# Minibinder design against a UPF0102 protein

The target was UPF0102 protein UY33_C0036G0012 from Candidatus Amesbacteria.

Target sequence: MKVFNREVGRRGEEIAAGFLQRKGYELVLRNYSTRYGEIDLICRGNGVIVFVEVKAKKGLKFGRPEEMFTRYKLEKVKRMATVYLEGRDVPCRIDMVAVVLDEFNRPVEIKHYQNVT

Starting binder: QDLQEQIEELGEKIDDALDELEEYAREEGDEELRARLQEIEERMLDAMQNDDEEMLEEMKEIYKELQELLKAIQ

Folding the sequences together gives this model.
């Protein structure tokens, strides 16, 4: 069970990274770790630093993956972004990429939600 | 293993447990569990304001509670 869930998460992150790159985003870092947790992806687009949370689910039977992005997760990403920025006053935002996978871990839907603060 | 590494590893386990429990609560419509998980999330945010030793001690208590909840939904 745990190994399977990590596989879905890792696959979702790979898919999200490729999706954002195809949209013209530059991938800066993956899995940036802090004492508050880990930011899945850090990207740059149009002069803006973009902190990206990726949520992946198999199927839609019990709701959509974006429903798992809670206030708790948003607050953690804000604190982690502050660590990454090291006091720099630069344009930034927080985005979410929601990925729906089929039973073979192939993407059947990808949604990009910009500026989810 | 230093204190920061322990925090990072336990934090990963806590987040995995929260994700699993939140998905279960949504799938089953368990509003009591959802409310309980929100309380735990607030405790995590509070713990993050402490120094590493205090944070880790609170995280251990939180993870123990999450493990009991995981057992209860099996």
């Amino acid at each position: 069970m745990k190994v399977f869930n990590r596989e879905v998460g890792r696959r979702g992150e790979e898919i999200a990274a490729g999706f954002l790159q195809r949209k013209g985003y530059e991938l800066v870092l993956r899995n940036y770790s802090t004492r508050y947790g880990e930011i899945d992806l850090i990207c740059r687009g149009n002069g803006v630093i973009v902190f990206v949370e990726v949520k992946a689910k198999k199927g839609l039977k019990f709701g959509r993956p974006e429903e798992m992005f809670t206030r708790y997760k948003l607050e953690k990403v804000k604190r982690m972004a502050t660590v990454y920025l090291e006091g720099r006053d630069v344009p930034c935002r927080i985005d979410m990429v929601a990925v729906v996978l089929d039973e073979f871990n192939r993407p059947v839907e990808i949604k990009h939600y910009q500026n989810v603060t | 293993q230093d204190l920061q590494e322990q925090i990072e590893e336990l934090g990963e386990k806590i987040d995995d447990a929260l994700d699993e429990l939140e998905e279960y609560a949504r799938e089953e419509g368990d509003e009591e569990l959802r409310a309980r998980l929100q309380e735990i999330e607030e405790r995590m945010l509070d713990a993050m304001q402490n120094d590493d030793e205090e944070m880790l001690e609170e995280m251990k208590e939180i993870y123990k509670e999450l493990q009991e909840l995981l057992k209860a939904i099996q």

All structures and outcomes described here were predicted by computation, and none was checked in the laboratory.

## The first helix and the loop beside target R35

The first mutant changed the binder's first helix, with L to M at position 18 and E to N at position 27. L18 had rested against target Y72, and E27 against target F62. Predicted affinity decreased sharply from the starting design, which remained the baseline. N27 still met F62, but M18 lost steady contact, and backbone hydrogen bonds to target R35 and R79 were lost or rearranged. Leucine may have braced Y72, although neither change was tested alone.

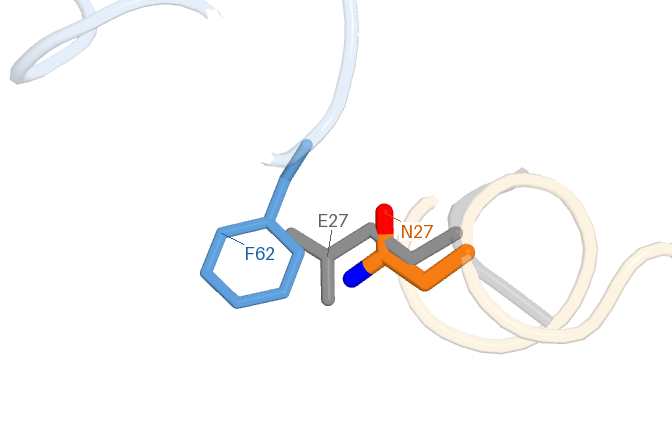
E to N at position 27 beside target F62, with the old side chain gray, the new one orange and target residues blue. Dashes in these pictures mark polar contacts in a single prediction; some don't hold up in repeat predictions, and the text doesn't count them.

D to P at position 51 altered a loop residue that had only grazed target R35. This mutant was predicted to bind more weakly. Proline lay against R35, but binder N50 lost its backbone hydrogen bond to that arginine and binder D52 lost its salt bridge. The rigid ring probably disturbed the loop shape that supported both.

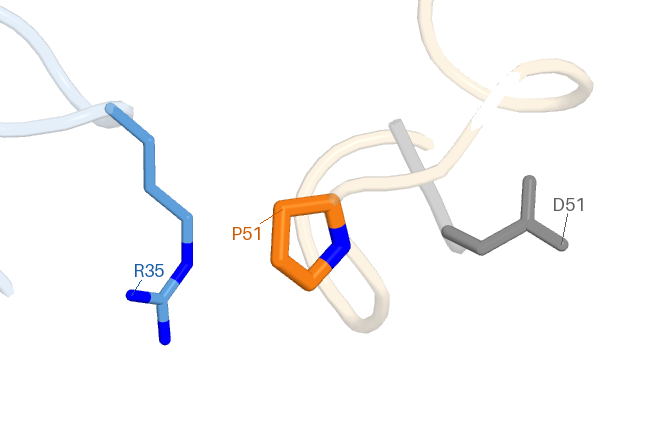
D to P at position 51, with target R35.

D to I at position 15 came with N to Y at position 50. D15 had made a hydrogen bond to target Y72 and a salt bridge to target K76, while the N50 backbone had bonded to target R35. Predicted affinity decreased greatly. No reliable pose emerged, so the loss of those polar bonds was only a possible explanation.

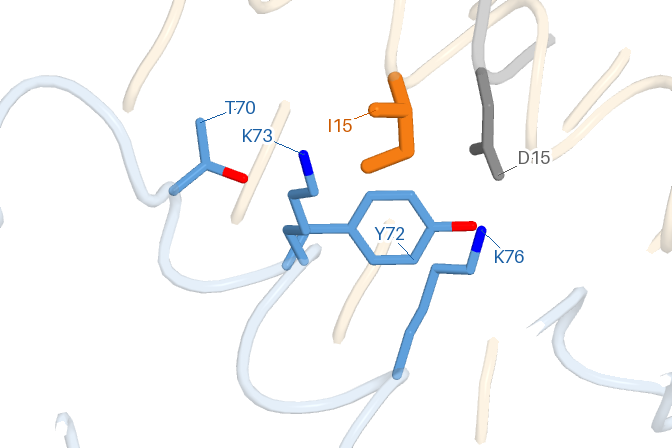
D to I at position 15, with target T70, Y72, K73 and K76.

Next, E to W at position 27 was paired with D to Q at position 52, in the third helix. E27 had touched target F62, and D52 had formed a salt bridge with target R35. The pair was predicted to bind more weakly. W27 reached target K61 as well as F62, while Q52 only skimmed R35. The added packing may not have repaid the lost charge pair.

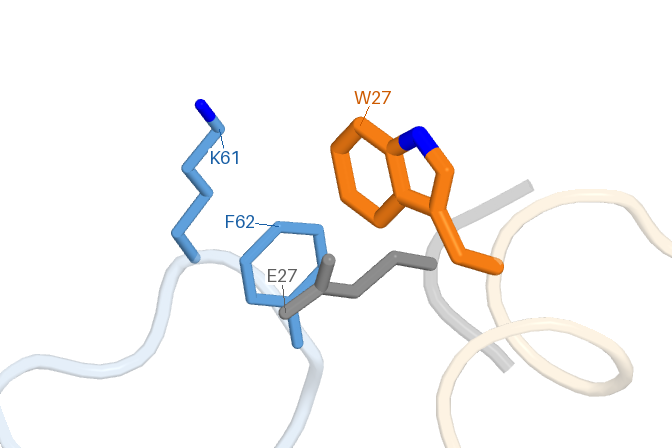
E to W at position 27, with target K61 and F62.

## The first helix and target E67 and M68

R to S at position 26 accompanied D to G at position 51. R26 had lain against target E67, forming a salt bridge and hydrogen bonding to its backbone, while D51 had brushed target R35. Predicted affinity decreased. S26 made only slight contact with target K57 and F62, G51 had no steady partner, and binder N50 and M55 let go of R35. Either serine's small size or a looser loop could have been responsible.

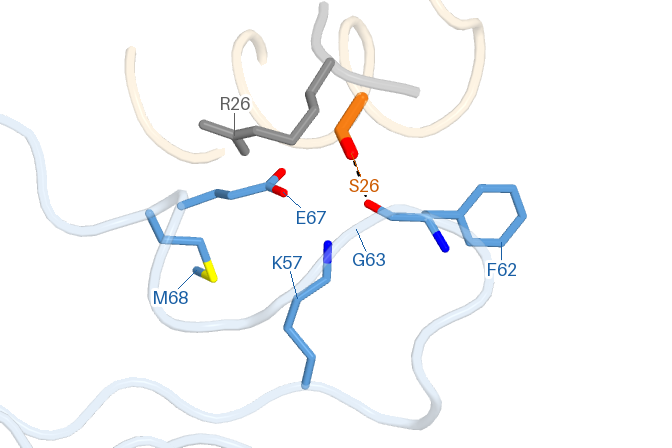
R to S at position 26, with target K57, F62, G63, E67 and M68.

E to D at position 22 shortened a first-helix side chain that had just reached target T70. Predicted affinity was essentially unchanged, and the starting design stayed the baseline. D22 lightly touched target E67 and T70, suggesting that neither acid contributed much.

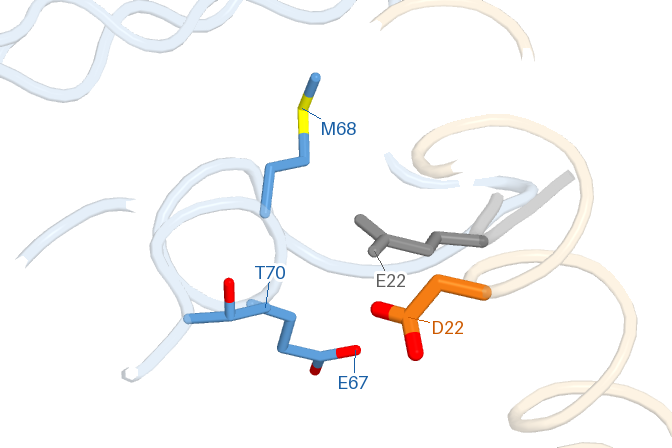
E to D at position 22, with target E67, M68 and T70.

E to G at position 20 removed a first-helix side chain with no lasting target contact. The mutant was predicted to bind about as tightly as the baseline and was not kept. Glycine also lacked a partner, and although binder I7 gained contact with target R35, position 20 appeared to lie outside the interface.

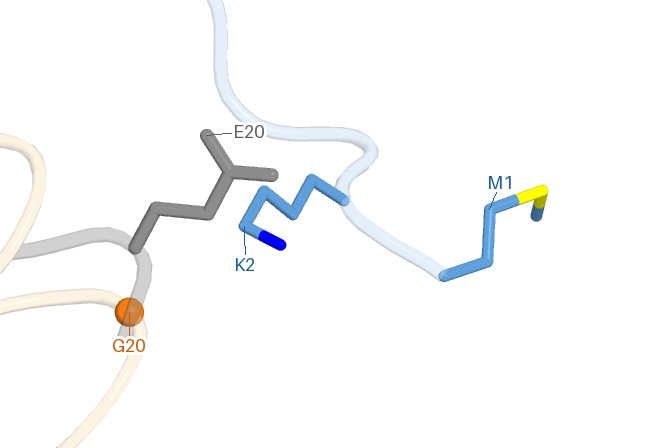
E to G at position 20, with target M1 and K2.

R to I at position 26 replaced the arginine that had held target E67 through packing, a salt bridge and a hydrogen bond. Predicted affinity increased, and this mutant became the baseline. I26 still leaned on E67, and binder E22 and E23 now settled against target M68. The salt bridge was evidently dispensable, and a compact hydrophobic side chain may have let the helix sit closer while keeping the packing that serine had lost.

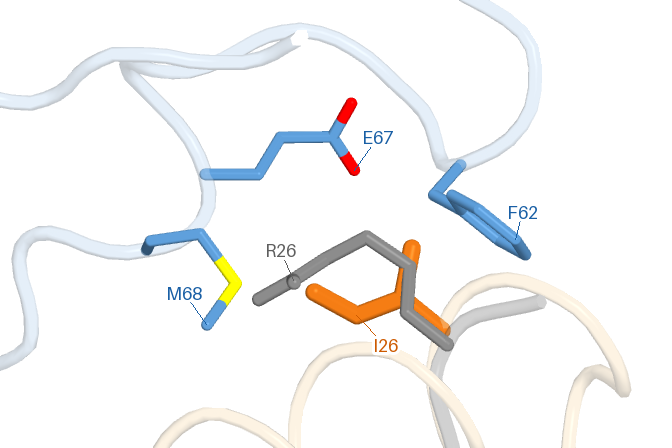
R to I at position 26, with target F62, E67 and M68.

## The surface around target Y36, Y72 and K76

On the I26 baseline, D to L at position 19 was combined with M to I at position 48. D19 had touched target M68 and formed a salt bridge with target K73. M48, in the second helix, had nestled against target Y36 and K76, its backbone bonded to target R35. The mutant was predicted to bind much more weakly. L19 kept only M68, I48 met target R79 instead of its former partners, and binder L45 lost its backbone bond to R79. Both the missing charge and isoleucine's shorter reach were plausible causes.

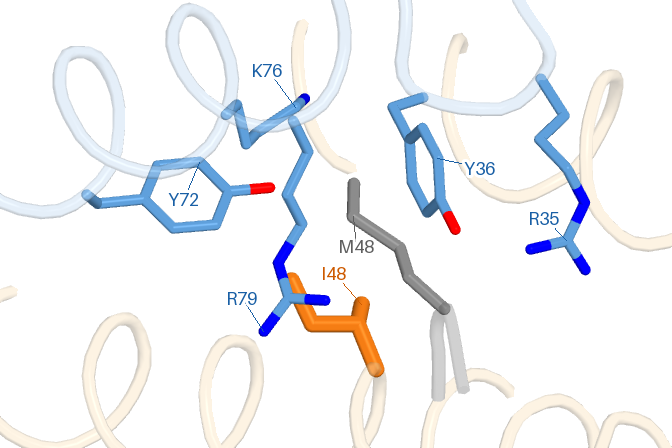
M to I at position 48, with target R35, Y36, Y72, K76 and R79.

M to Q at position 48 put a polar amide where methionine had contacted target R35, Y36 and K76. A large decrease in predicted affinity followed. Q48 hydrogen bonded to target R79 and the Y36 backbone, but the pose shifted and binder E22 left target M68. In this background, the new bonds apparently did not make up for the lost packing.

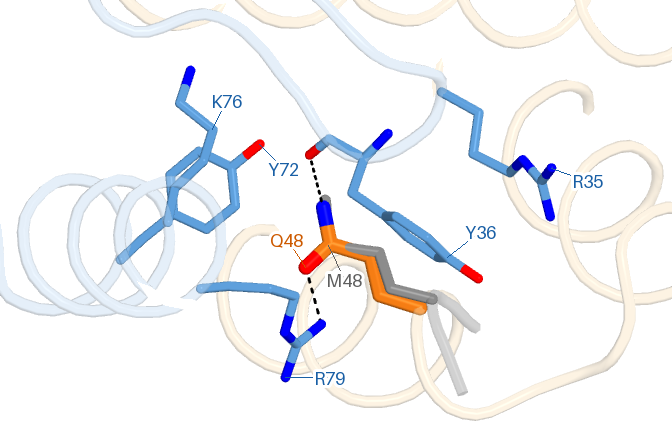
M to Q at position 48, with target R35, Y36, Y72, K76 and R79.

E to K at position 41 reversed the charge of a second-helix residue lying against target Y72. Predicted affinity decreased steeply. K41 still touched Y72, but binder I26 lost target E67. Repulsion from this basic stretch of the target, which includes R71 and K73, was a likely reason.

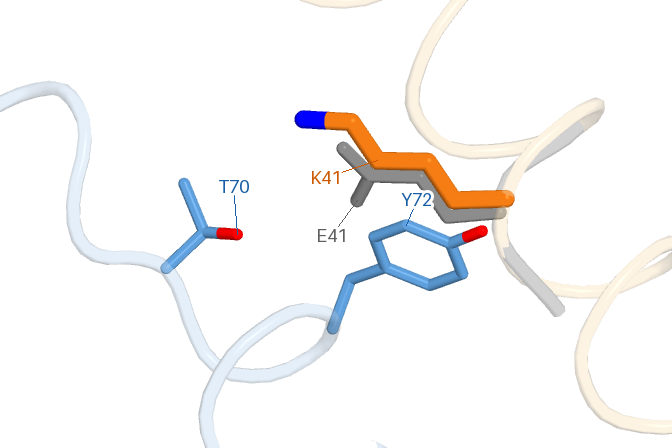
E to K at position 41, with target T70 and Y72.

D to I at position 15 was then made alone, replacing the carboxylate bonded to target Y72 and K76. This mutant was predicted to bind far more weakly. It adopted a different pose, with I15 against target M68, F69 and Y72. Aspartate's polar bonds had probably helped set the binder's orientation, which a hydrocarbon side chain could not maintain.

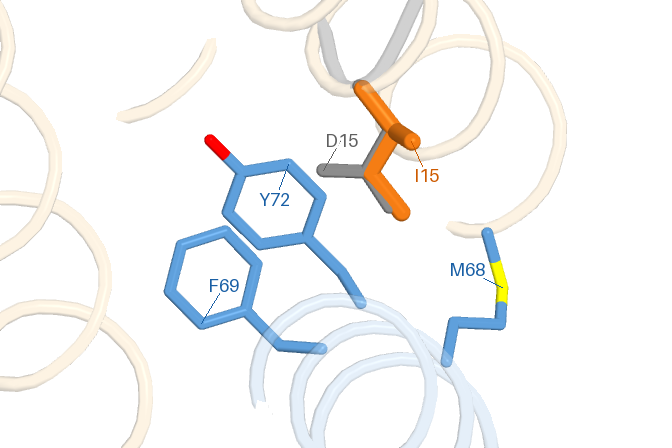
D to I at position 15, with target M68, F69 and Y72 and the old binder laid onto the new pose.

D to K at position 15 put a positive charge in place of the same partner of target Y72 and K76. Here too, predicted affinity decreased greatly. Lysine found no stable contact and may have been repelled by K76. Together with the isoleucine mutant, this pointed to a preference for an acid here.

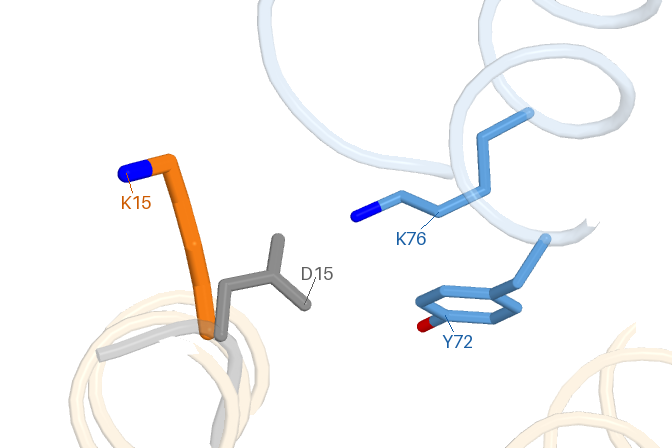
D to K at position 15, with target Y72 and K76.

## Along the first and second helices

I to L at position 7 was joined by E to Y at position 22. I7 had grazed target R35, and E22 had rested on target M68. The mutant was predicted to bind more weakly. L7 engaged R35 more fully, while Y22 lay on target T70 instead of M68. New polar contacts appeared, including a salt bridge from binder R34 to target E67, but binder L45 and M48 lost their backbone bonds to target R79 and R35. The bulky ring may have unsettled the fit, though its effect was not isolated.

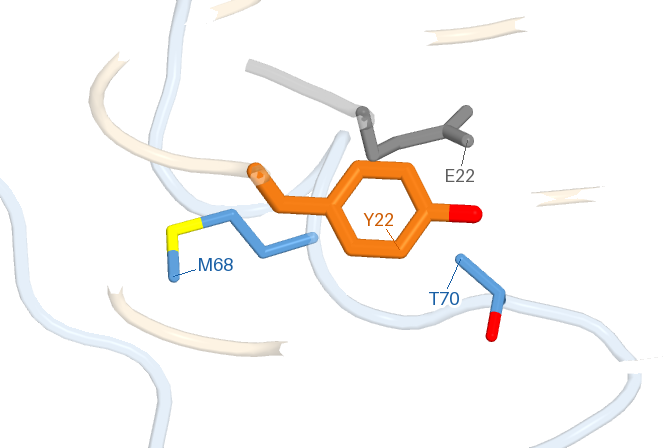
E to Y at position 22, with target M68 and T70.

Another mutant carried L to Y at position 18 and M to D at position 48. L18 had adjoined target Y72, and M48 had contacted target R35, Y36 and K76. Predicted affinity decreased by a wide margin, and the pose was too uncertain to assign contacts. Crowding at position 18 and lost hydrophobic packing at position 48 were both possible.

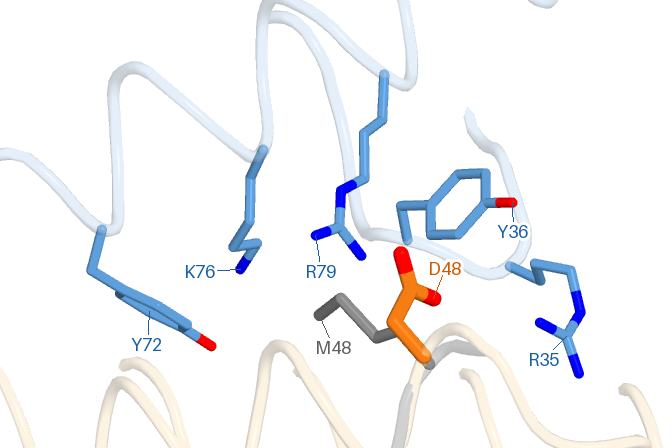
M to D at position 48, laid onto the earlier design's pose, with target R35, Y36, Y72, K76 and R79.

K to L at position 13 changed a first-helix residue with no consistent target partner. It made little difference to predicted affinity, and the I26 design remained the baseline. Leucine made no steady contact either, so its hydrophobic surface presumably went unused.

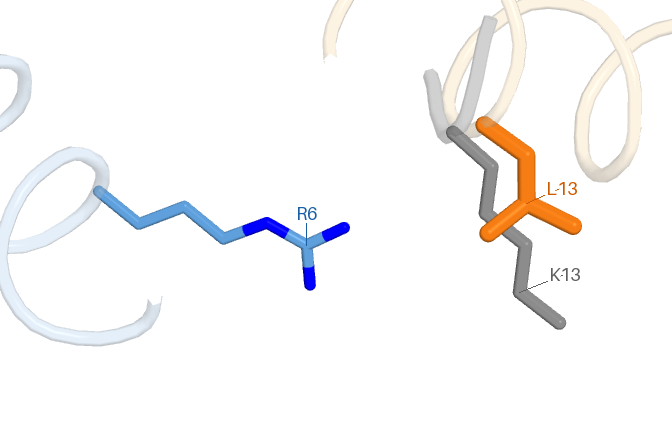
K to L at position 13, with target R6.

E to I at position 8 and E to L at position 22 replaced two first-helix acids. E8 had brushed target T34, and E22 had lain against target M68. This mutant was predicted to bind more tightly and became the baseline. I8 only skimmed target S33 and T34, while L22 kept the M68 contact. Leucine plausibly suited methionine's nonpolar side chain better than glutamate had, but the gain could not be assigned to either change alone.

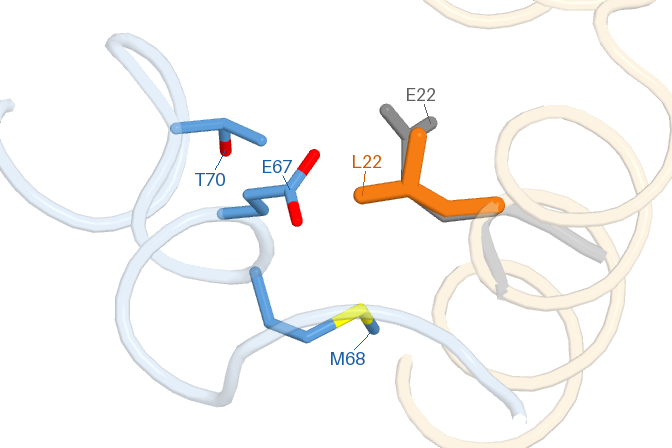
E to L at position 22, with target E67, M68 and T70.

On this baseline, M to Q at position 48 again replaced the methionine that contacted target R35, Y36 and K76. Predicted affinity held about level, and methionine was retained. This time Q48 preserved all those contacts while adding hydrogen bonds to target R79 and the Y36 backbone. Glutamine thus seemed tolerable when the rest of the binder kept that packing in place.

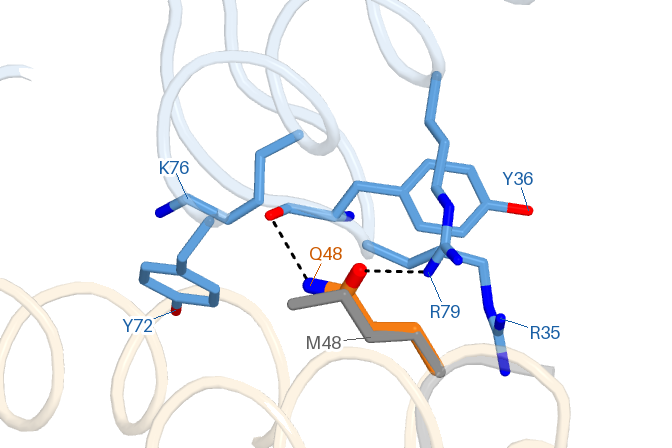
M to Q at position 48, with target R35, Y36, Y72, K76 and R79.

E to M at position 41 removed the charge from the side chain beside target Y72. The mutant was predicted to bind about as tightly as the baseline and was not carried forward. M41 lay against target T70 and Y72. Given the lysine result, this position appeared to accept an acidic or neutral side chain but not a positive one.

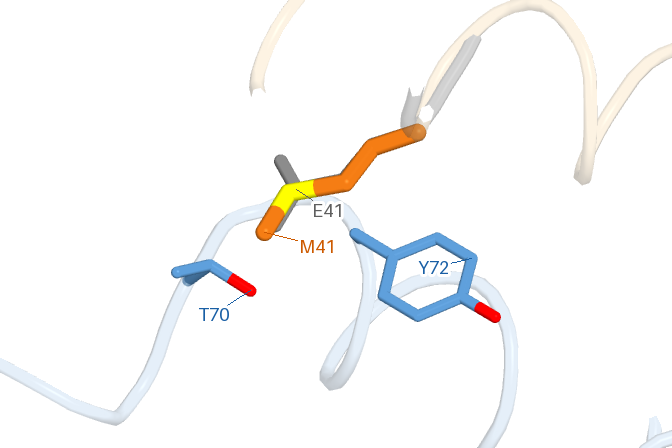
E to M at position 41, with target T70 and Y72.

## The interface as a whole

The best design overall carried E to I at position 8, E to L at position 22 and R to I at position 26. It was predicted to bind more tightly than the start, and its interface was modelled with confidence.

Final binder: QDLQEQIIELGEKIDDALDELLEYAIEEGDEELRARLQEIEERMLDAMQNDDEEMLEEMKEIYKELQELLKAIQ

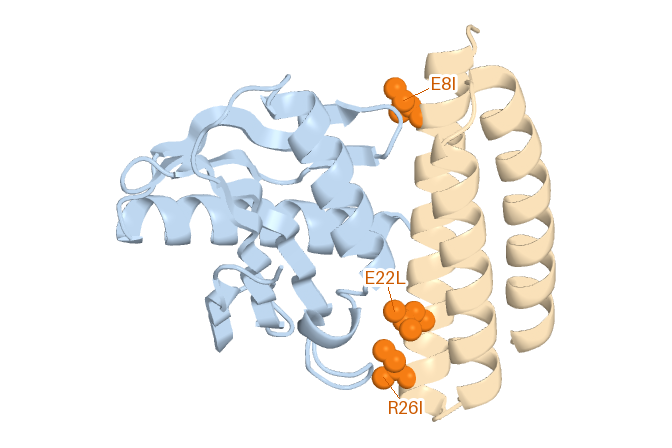
The final complex, with the target pale blue, the binder pale orange and side chains that differ from the start as orange spheres.

The predictions favored a binder that surrounded target Y72 with L18, E41, M44 and L45, and used D15 to bond to both Y72 and target K76. Position 48 called for a long, uncharged side chain against target Y36 and K76, with methionine more dependable than glutamine. Medium-sized hydrophobic residues suited position 26, against target E67, and probably position 22, against target M68, although L22 was only tested together with I8. Around this core, binder acids met the target's basic residues: D19 paired with K55 and K73, E23 with K57, E42 with R71, and D52 with R35.

The predictions argued against replacing D15, placing a positive charge at position 41, or putting proline in the loop that held target R35. Less certainly, because the changes came in pairs, they also disfavored replacing L18, D19 or D52, a bulky ring at position 22, and short side chains at positions 26 and 48.